Q: The target is a cupin type-2 domain-containing protein: MRDFPEFMKSSLNRISSKEQNTKDIEGYFYNGADGSQMAFWTCHSDRISKKHTHEFVEYMVCVSGQYTVIMNDKEYVLNPGDEILIPKGTEQWGKCIAGTRTIHAFGGKRIHGESES

The starting nanobody is: EVQLVESGGGLVQPGGSLRLSCAASGRTDNIIFMAWYRQAPGKGRELVAGIHDDGDIDYADSVKGRFTISRDNAKNTLYLQMNSLRPEDTAVYYCVAVVYERLRPGGSTVRRYIYWGQGTLVTVSS

The two are predicted to dock like this:
């Protein structure tokens, strides 16, 4: 993956840093018809995310760089091609080096939209 | 709640210029994206130009080099300067704002709302 896929590069799908727990990220999301959500991320600097928990399962694949997930008092280092499942309700946080790109699949919506009002 | 009021539409000849304004009021502190969309007769709504809260700007290919979006944060007003207008630019132009709120204080999950103005008609005709 050299750039974000064209199907998700709508302006309305762009993720704002105000909505996130970290700065210096670029990302887009895509909604599945079943209520699932996918997100593609690029971290432009070395960063550490805040601790957080999701009310749904999260699946993550490292595409380039290195992403480290910390959960259950363990570190899980993801190199390109590595993947991890994060169970619903698991407290997690992460760190990455500049240039790290990841794909996330959420078993729910991290960003809820409403019907057009 | 965010309210959006457009102005500046009208009739103009090909090659002419118009400047659209969109005044935002209400709870504007959580706006993350403001944009102009347009809808021509018989077509769907399409993005014309948008400005993200980090200052990044998107333009539709059909308007690049002719239209300029800007925002006055002190007045909460979005502008669209339209130059070198063409008949195919004829449409109702809508101001749009995307607002977020957190579902829980300090949480990572958010909800987005999309607010639309009433629209202002731009007609480009000889």
């Amino acid at each position: 993956m050299r750039d974000f896929p064209e199907f998700m590069k709508s302006s309305l799908n762009r993720i704002s840093s105000k909505e996130q727990n970290t700065k210096d990220i670029e990302g887009y999301f895509y909604n599945g018809a079943d209520g699932s959500q996918m997100a593609f991320w690029t971290c432009h600097s070395d960063r550490i995310s805040k601790k957080h928990t999701h009310e749904f399962v999260e699946y993550m694949v490292c595409v380039s760089g290195q992403y480290t997930v910390i959960m259950n008092d363990k570190e899980y280092v993801l190199n390109p091609g590595d993947e991890i499942l994060i169970p619903k309700g698991t407290e997690q946080w992460g760190k990455c080096i500049a240039g790290t790109r990841t794909i996330h699949a959420f078993g729910g919506k991290r960003i809820h939209g409403e019907s057009e009002s | 709640e965010v309210q959006l009021v457009e102005s500046g539409g009208g009739l103009v000849q090909p090659g002419g210029s118009l400047r659209l304004s969109c005044a935002a009021s209400g709870r504007t502190d959580n706006i993350i994206f403001m944009a102009w969309y347009r809808q021509a007769p018989g077509k769907g709504r399409e993005l014309v130009a948008g400005i993200h809260d980090d200052g990044d700007i998107d333009y539709a290919d059909s308007v690049k080099g002719r239209f300029t979006i800007s925002r006055d944060n002190a007045k909460n007003t979005l502008y669209l300067q339209m130059n070198s207008l063409r008949p195919e630019d004829t449409a109702v132009y809508y101001c749009v704002a995307v607002v977020y709120e957190r579902l829980r204080p300090g949480g990572s999950t958010v909800r987005r709302y999309i607010y639309w103005g009433q629209g202002t008609l731009v007609t480009v005709s000889s």

A: All the structures and binding effects discussed here are computed, not measured.

Q: Numbering each chain sequentially, how does Ile31→Ala + Ile32→Arg in the nanobody look for binding?

A: Very poor; predicted binding deteriorates sharply, with no reliable pose. In CDR1, Ile31 only grazes target Lys18, while Ile32 rests against target Ser16, Lys18 and Glu19. Arginine might crowd that patch or repel the lysine. The starting design remains the current lead.

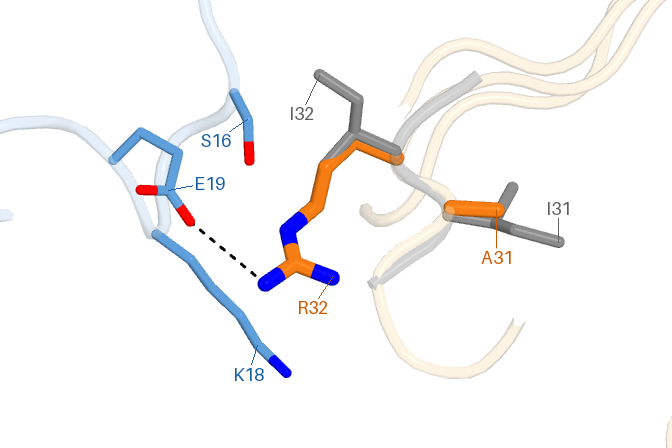
Ile31→Ala + Ile32→Arg beside target Ser16, Lys18 and Glu19, with old side chains gray, new ones orange and target residues blue. Only one of the repeated predictions is pictured each time, with dashes for its possible hydrogen bonds; the discussion ignores those that don't recur across predictions.

Q: In what direction, if any, would Tyr100→Leu + Ser108→Pro move binding?

A: Upward, in the prediction, making this the current lead. In CDR3, Leu100 keeps tyrosine's packing against target Lys18 and Glu19. Ser108 only brushes the target and Pro108 has no lasting contact, though proline may stiffen the loop. Binder Tyr37 and Val96 also now reach target Leu12, while a few contacts with target Lys18 and Glu19 disappear.

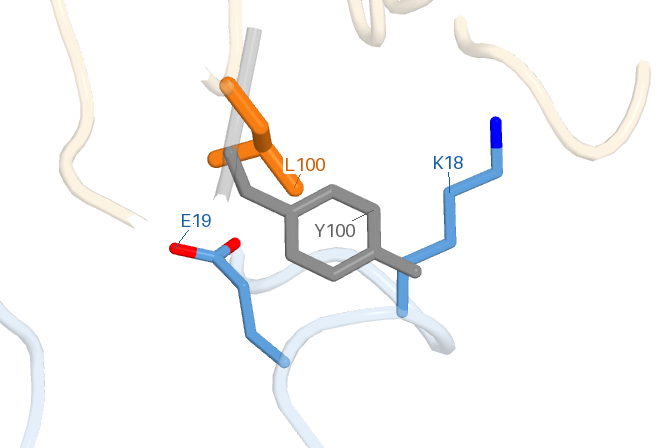
Tyr100→Leu beside target Lys18 and Glu19.

Q: Is binding lost with Phe33→Glu + Arg112→Gly?

A: Yes, predicted binding declines steeply, and no dependable pose emerges. Phe33 normally covers target Ser11 and Leu12. CDR3's Arg112 forms a salt bridge with target Glu19, hydrogen-bonds to the target backbone at Leu12 and Arg14, and lies against target Phe29 and Ile111. Glycine has no side chain to do this, and glutamate probably suits leucine poorly.

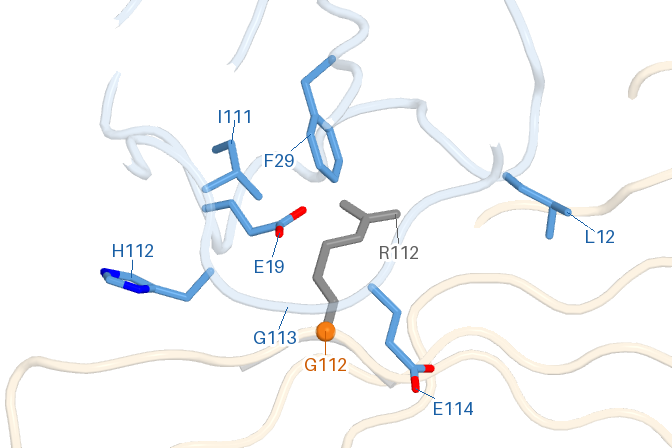
Arg112→Gly, overlaid on the earlier pose, near target Leu12, Glu19, Phe29 and Ile111.

Q: Is Thr109→Ser + Arg112→His likely to hurt the interaction?

A: Yes, it is predicted to hurt. The histidine still reaches target Phe29 and the Leu12 backbone, but lacks the Glu19 salt bridge and Arg14 backbone bond, plausibly because it is shorter and mostly uncharged. Binder residue 109 shifts from target His112 to Glu114 and Ser115.

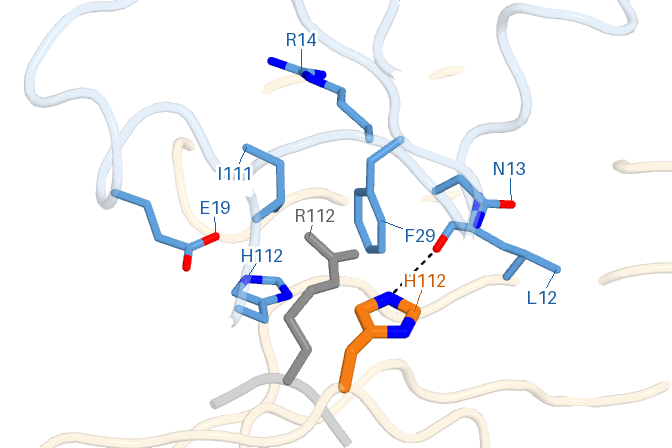
Arg112→His among target Leu12, Arg14, Glu19, Phe29 and His112.

Q: What is the verdict on Asp56→Ser + Thr109→Tyr: a help, a hindrance or neither?

A: A major hindrance to modelled binding. In CDR2, Ser56 swaps a salt bridge to target Arg14 for a hydrogen bond. Binder residue 109 leaves target His112 for Lys18, and binder Arg112 loses its backbone pairing with that histidine, suggesting the bulky tyrosine displaces CDR3.

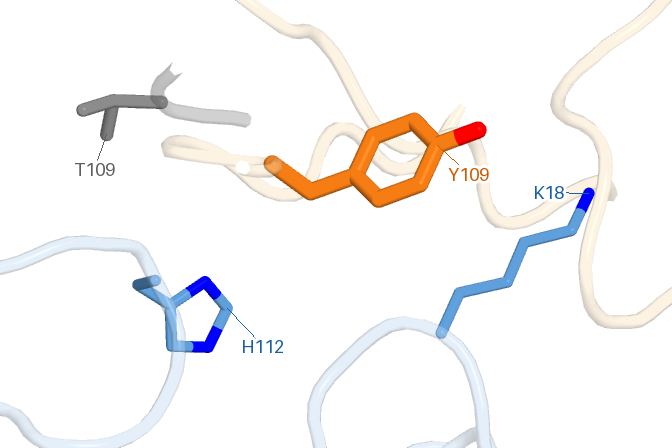
Thr109→Tyr with target Lys18 and His112.

Q: How would you characterise the impact of Ile32→His + Asp58→Asn on the bound state?

A: It is predicted to be strongly destabilised, leaving the pose uncertain. In the current lead, Ile32 touches target Ser16 and Asp58 hydrogen-bonds to target Ser11. A polar ring may fit worse than isoleucine, or a neutral amide may accept that bond less well.

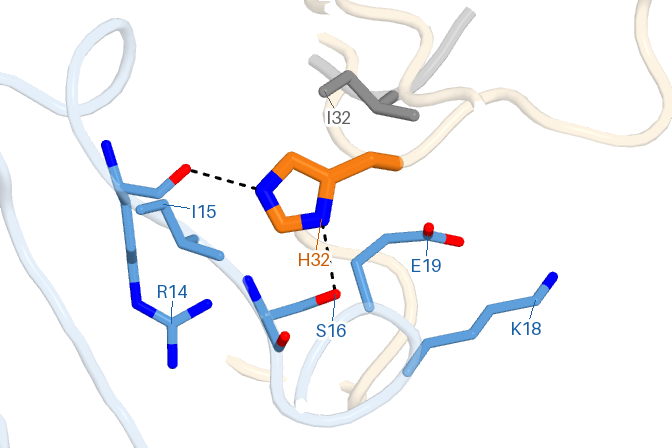
Ile32→His near target Ser16, Lys18 and Glu19.

Q: How does His52→Trp + Arg112→Leu look for binding?

A: Very poor; computed binding falls far, without a convincing pose. Binder His52 sits against target Ser11 and Arg14, where tryptophan may be too large. Leucine could preserve some of Arg112's nonpolar packing, but cannot pair with target Glu19's charge.

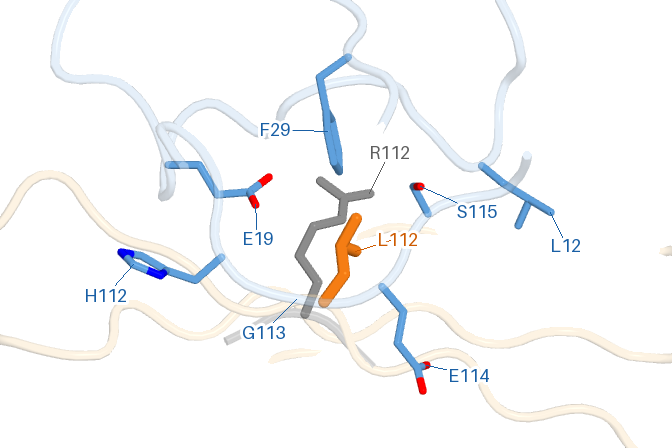
Arg112→Leu, overlaid on the earlier pose, near target Leu12, Glu19 and Phe29.

Q: Which way, if any, would His52→Tyr + Leu100→Tyr + Pro105→Gly move binding?

A: Far downward, by prediction. Tyr52 keeps histidine's packing and adds a hydrogen bond to target Ser11, Tyr100 still meets target Lys18 and Glu19, and position 105 has no stable contact either way. Gains and losses elsewhere leave the drop unexplained, although glycine may loosen CDR3.

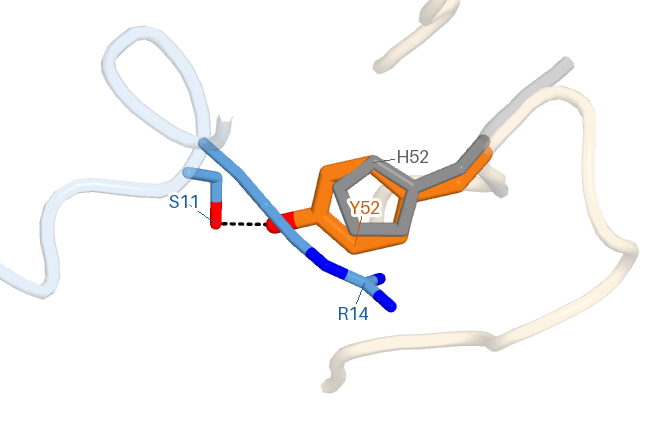
His52→Tyr beside target Ser11 and Arg14.

Q: Is binding lost with Phe33→Trp + Asp53→Ile + Arg112→Met?

A: Yes, expected binding declines greatly, and the nanobody cannot be placed confidently. Isoleucine cannot reproduce Asp53's hydrogen bond to target Ser16, methionine lacks the charge for target Glu19, and tryptophan may overfill Phe33's place against target Ser11 and Leu12.

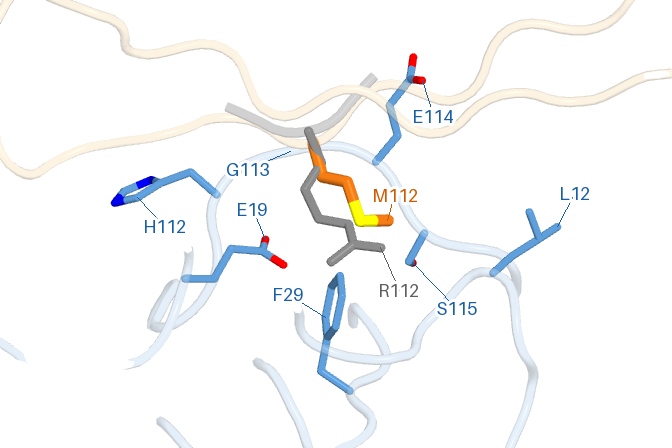
Arg112→Met, overlaid on the earlier pose, near target Leu12, Glu19 and Phe29.

Q: Is Asp56→Ile + Leu100→Phe + Thr109→Asp likely to hurt?

A: No, it is predicted to help, and becomes the current lead. Asp109 trades threonine's contact with target His112 for a hydrogen bond to target His54 and packing against Phe56 and Arg110, whose positive charge may suit it. Phe100, like leucine, lies against target Lys18 and Glu19. Ile56 still touches target Arg14, so the salt bridge it gives up appears dispensable. No single change can take the credit.

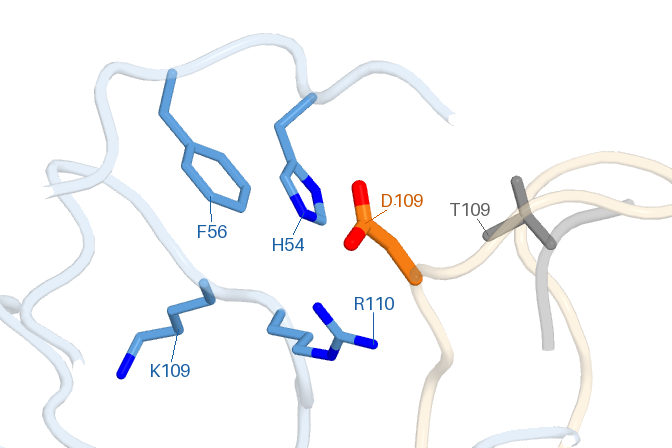
Thr109→Asp near target His54, Phe56 and Arg110, with the old binder laid onto the new pose.

Q: Is Asp109→Glu + Arg112→Lys a help, a hindrance or neither?

A: A hindrance to predicted binding. Glu109 retains aspartate's contacts. Lys112 keeps the salt bridge to target Glu19 but loses target Phe29 and the Leu12 backbone bond. Arginine's broad tip, with its several hydrogen-bond donors, may matter beyond its charge.

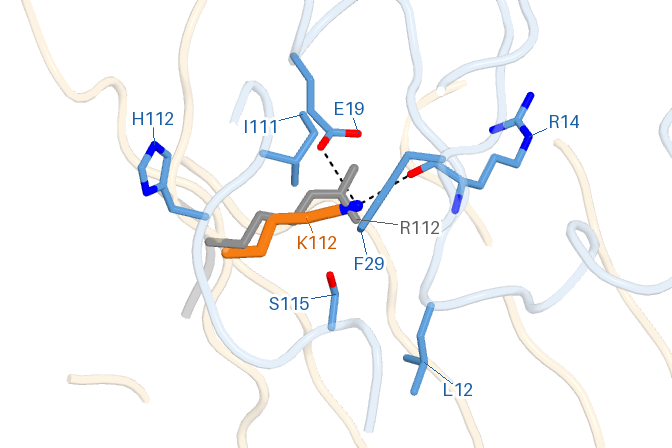
Arg112→Lys among target Leu12, Arg14, Glu19 and Phe29.

Q: What impact does Phe33→Tyr + Arg112→Thr have on the bound state?

A: The modelled complex is severely destabilised, with no trustworthy pose. Threonine is uncharged and probably too short to span Arg112's partners, while tyrosine adds a hydroxyl to the ring that meets target Ser11 and Leu12.

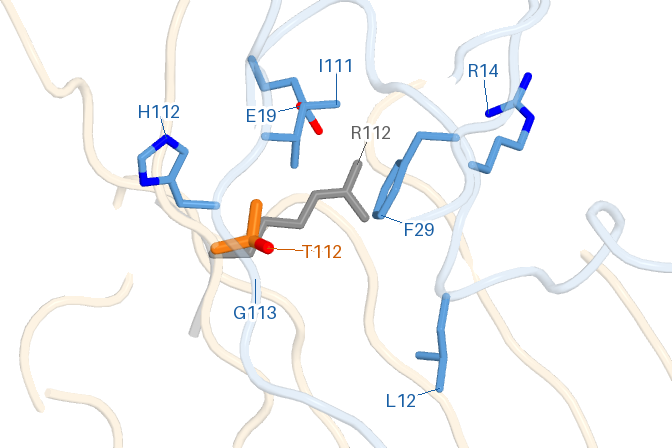
Arg112→Thr near target Leu12, Arg14, Glu19 and Phe29.

Q: How does Asp29→Glu + Ile114→Thr look for binding?

A: Unremarkable, with predicted binding about unchanged, so the current lead stays. Binder residue 29 bonds to target Lys18 through its backbone with either side chain. Thr114 gives up packing against target Leu12 and Glu114 for a backbone hydrogen bond to the latter, and new contacts from its neighbours may compensate.

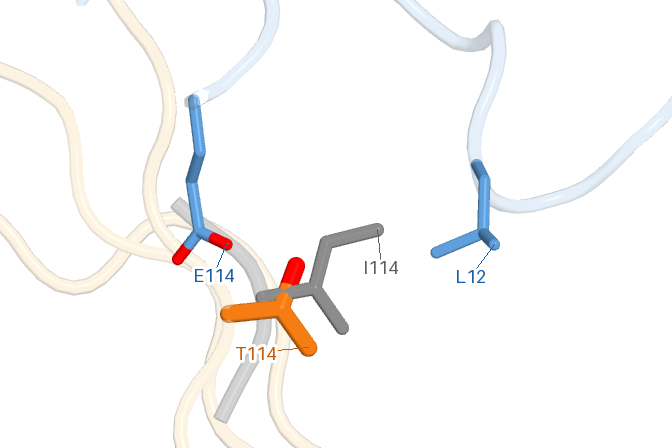
Ile114→Thr beside target Leu12 and Glu114.

Q: In what direction, if any, would Phe100→His + Pro108→Trp move binding?

A: Downward, as computed. In the current lead, Pro108 rests against target His52 and His54. Tryptophan hydrogen-bonds to that His52 and spreads over target Gln20, Asn21 and Lys50. His100 still meets target Lys18 and Glu19, but binder Asp29 and Ile32 lose their hold on that pair, perhaps outweighing the gains.

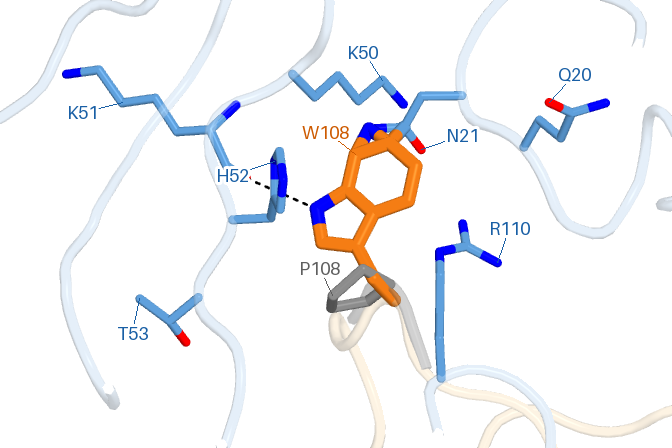
Pro108→Trp near target Gln20, Asn21, Lys50 and His52.

Q: Is binding lost with Ile56→Asp + Phe100→Tyr?

A: Yes, predicted binding declines, even though Asp56 regains its salt bridge to target Arg14 and Tyr100 keeps the packing against target Lys18 and Glu19. The contacts do not explain this; stripping water from the added polar groups might cost more than they return.

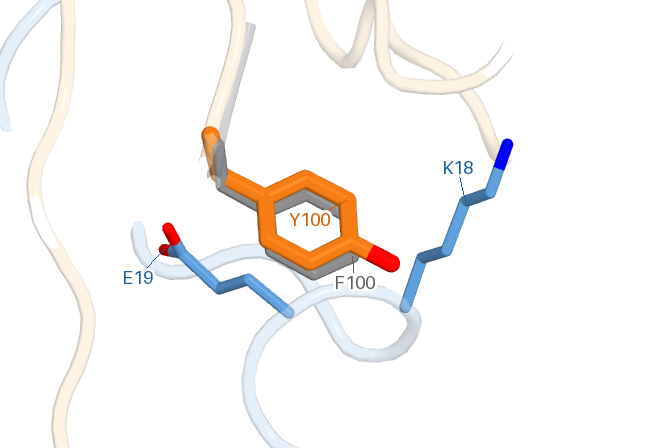
Phe100→Tyr beside target Lys18 and Glu19.

Q: Is Ile32→Tyr + Asp54→Asn + Arg102→Tyr likely to hurt?

A: Yes, it is expected to hurt badly, and the pose becomes unreliable. Asparagine cannot keep Asp54's salt bridge to target Arg14. Tyrosine is unlikely to match Arg102's hydrogen bonds to the target backbone at Lys18 and Glu19, and may crowd Ile32's spot against target Ser16 and Glu19.

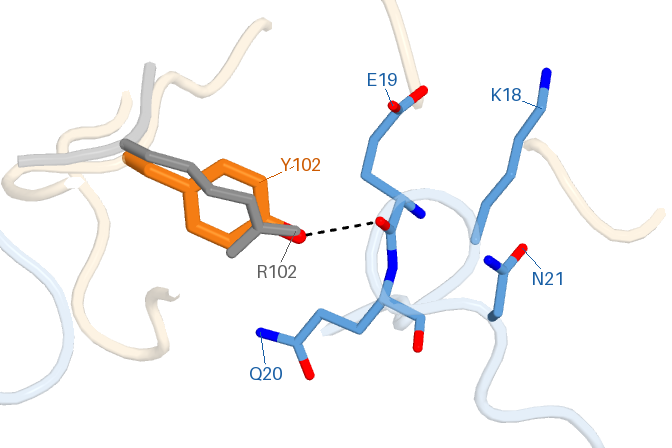
Arg102→Tyr near target Lys18, Glu19, Gln20 and Asn21.

Q: What is the verdict on Val99→Ser + Glu101→Thr?

A: A help to predicted binding, so it becomes the current lead. Neither position steadily touches the target before or after, suggesting an effect on CDR3's shape. The backbones of binder Gly106 and Pro108 gain hydrogen bonds to target Asn21 and Gln20, respectively. Pro108 also exchanges packing against target His54 for Arg110, which binder Asp109 releases.

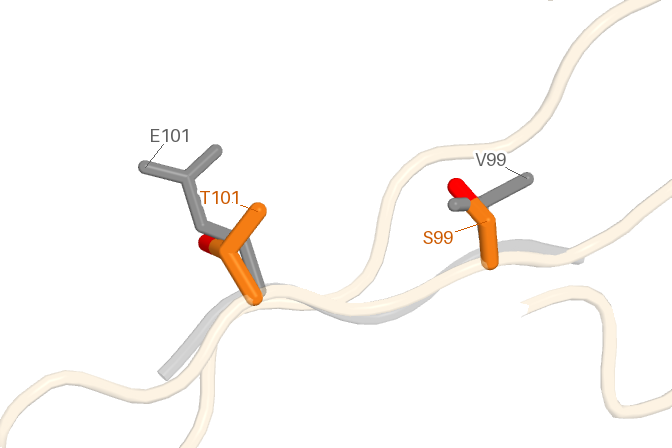
Val99→Ser + Glu101→Thr, with no target residue close enough to draw.

Q: Which design is best overall?

A: That last one, with a confidently modelled interface and far better predicted binding than the start. It carries Asp56→Ile + Val99→Ser + Tyr100→Phe + Glu101→Thr + Ser108→Pro + Thr109→Asp.

Its sequence is: EVQLVESGGGLVQPGGSLRLSCAASGRTDNIIFMAWYRQAPGKGRELVAGIHDDGIIDYADSVKGRFTISRDNAKNTLYLQMNSLRPEDTAVYYCVAVSFTRLRPGGPDVRRYIYWGQGTLVTVSS

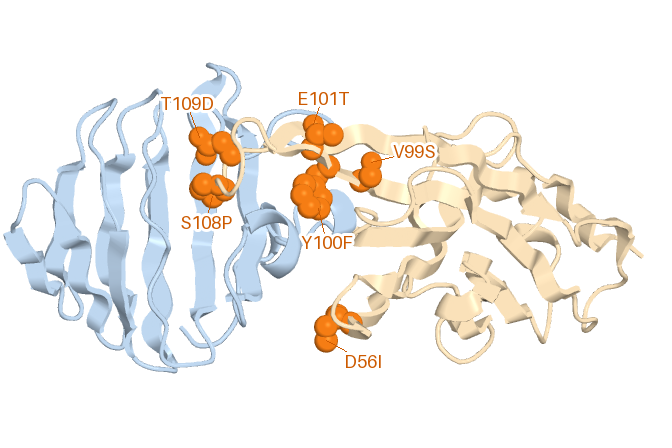
The final complex, with the target pale blue, the binder pale orange and side chains that differ from the start as orange spheres.

Q: What does this target want from a binder?

A: The predictions favor a CDR3 that pairs its backbone with target Arg110 and His112, and presents arginine at binder position 112 to target Glu19, Phe29 and the backbone of Leu12 and Arg14. They also favor nonpolar Phe100 or Leu100 against target Lys18 and Glu19, Arg102 bonding to that pair's backbone, Asp109 facing target His54, proline at 108, and small polar residues at 99 and 101.

In CDR1 and CDR2, the favored binder packs Ile32, Phe33, His52 and Ile56 along the target stretch from Ser11 to Glu19, while Asp53, Asp54 and Asp58 engage target Ser16, Arg14 and Ser11, respectively.

The predictions argue against replacing binder Arg112, even with lysine, putting larger side chains at 32, 33 or 52, or placing bulky aromatics at 108 or 109. Because every trial combines changes, each of these single-position preferences remains an inference.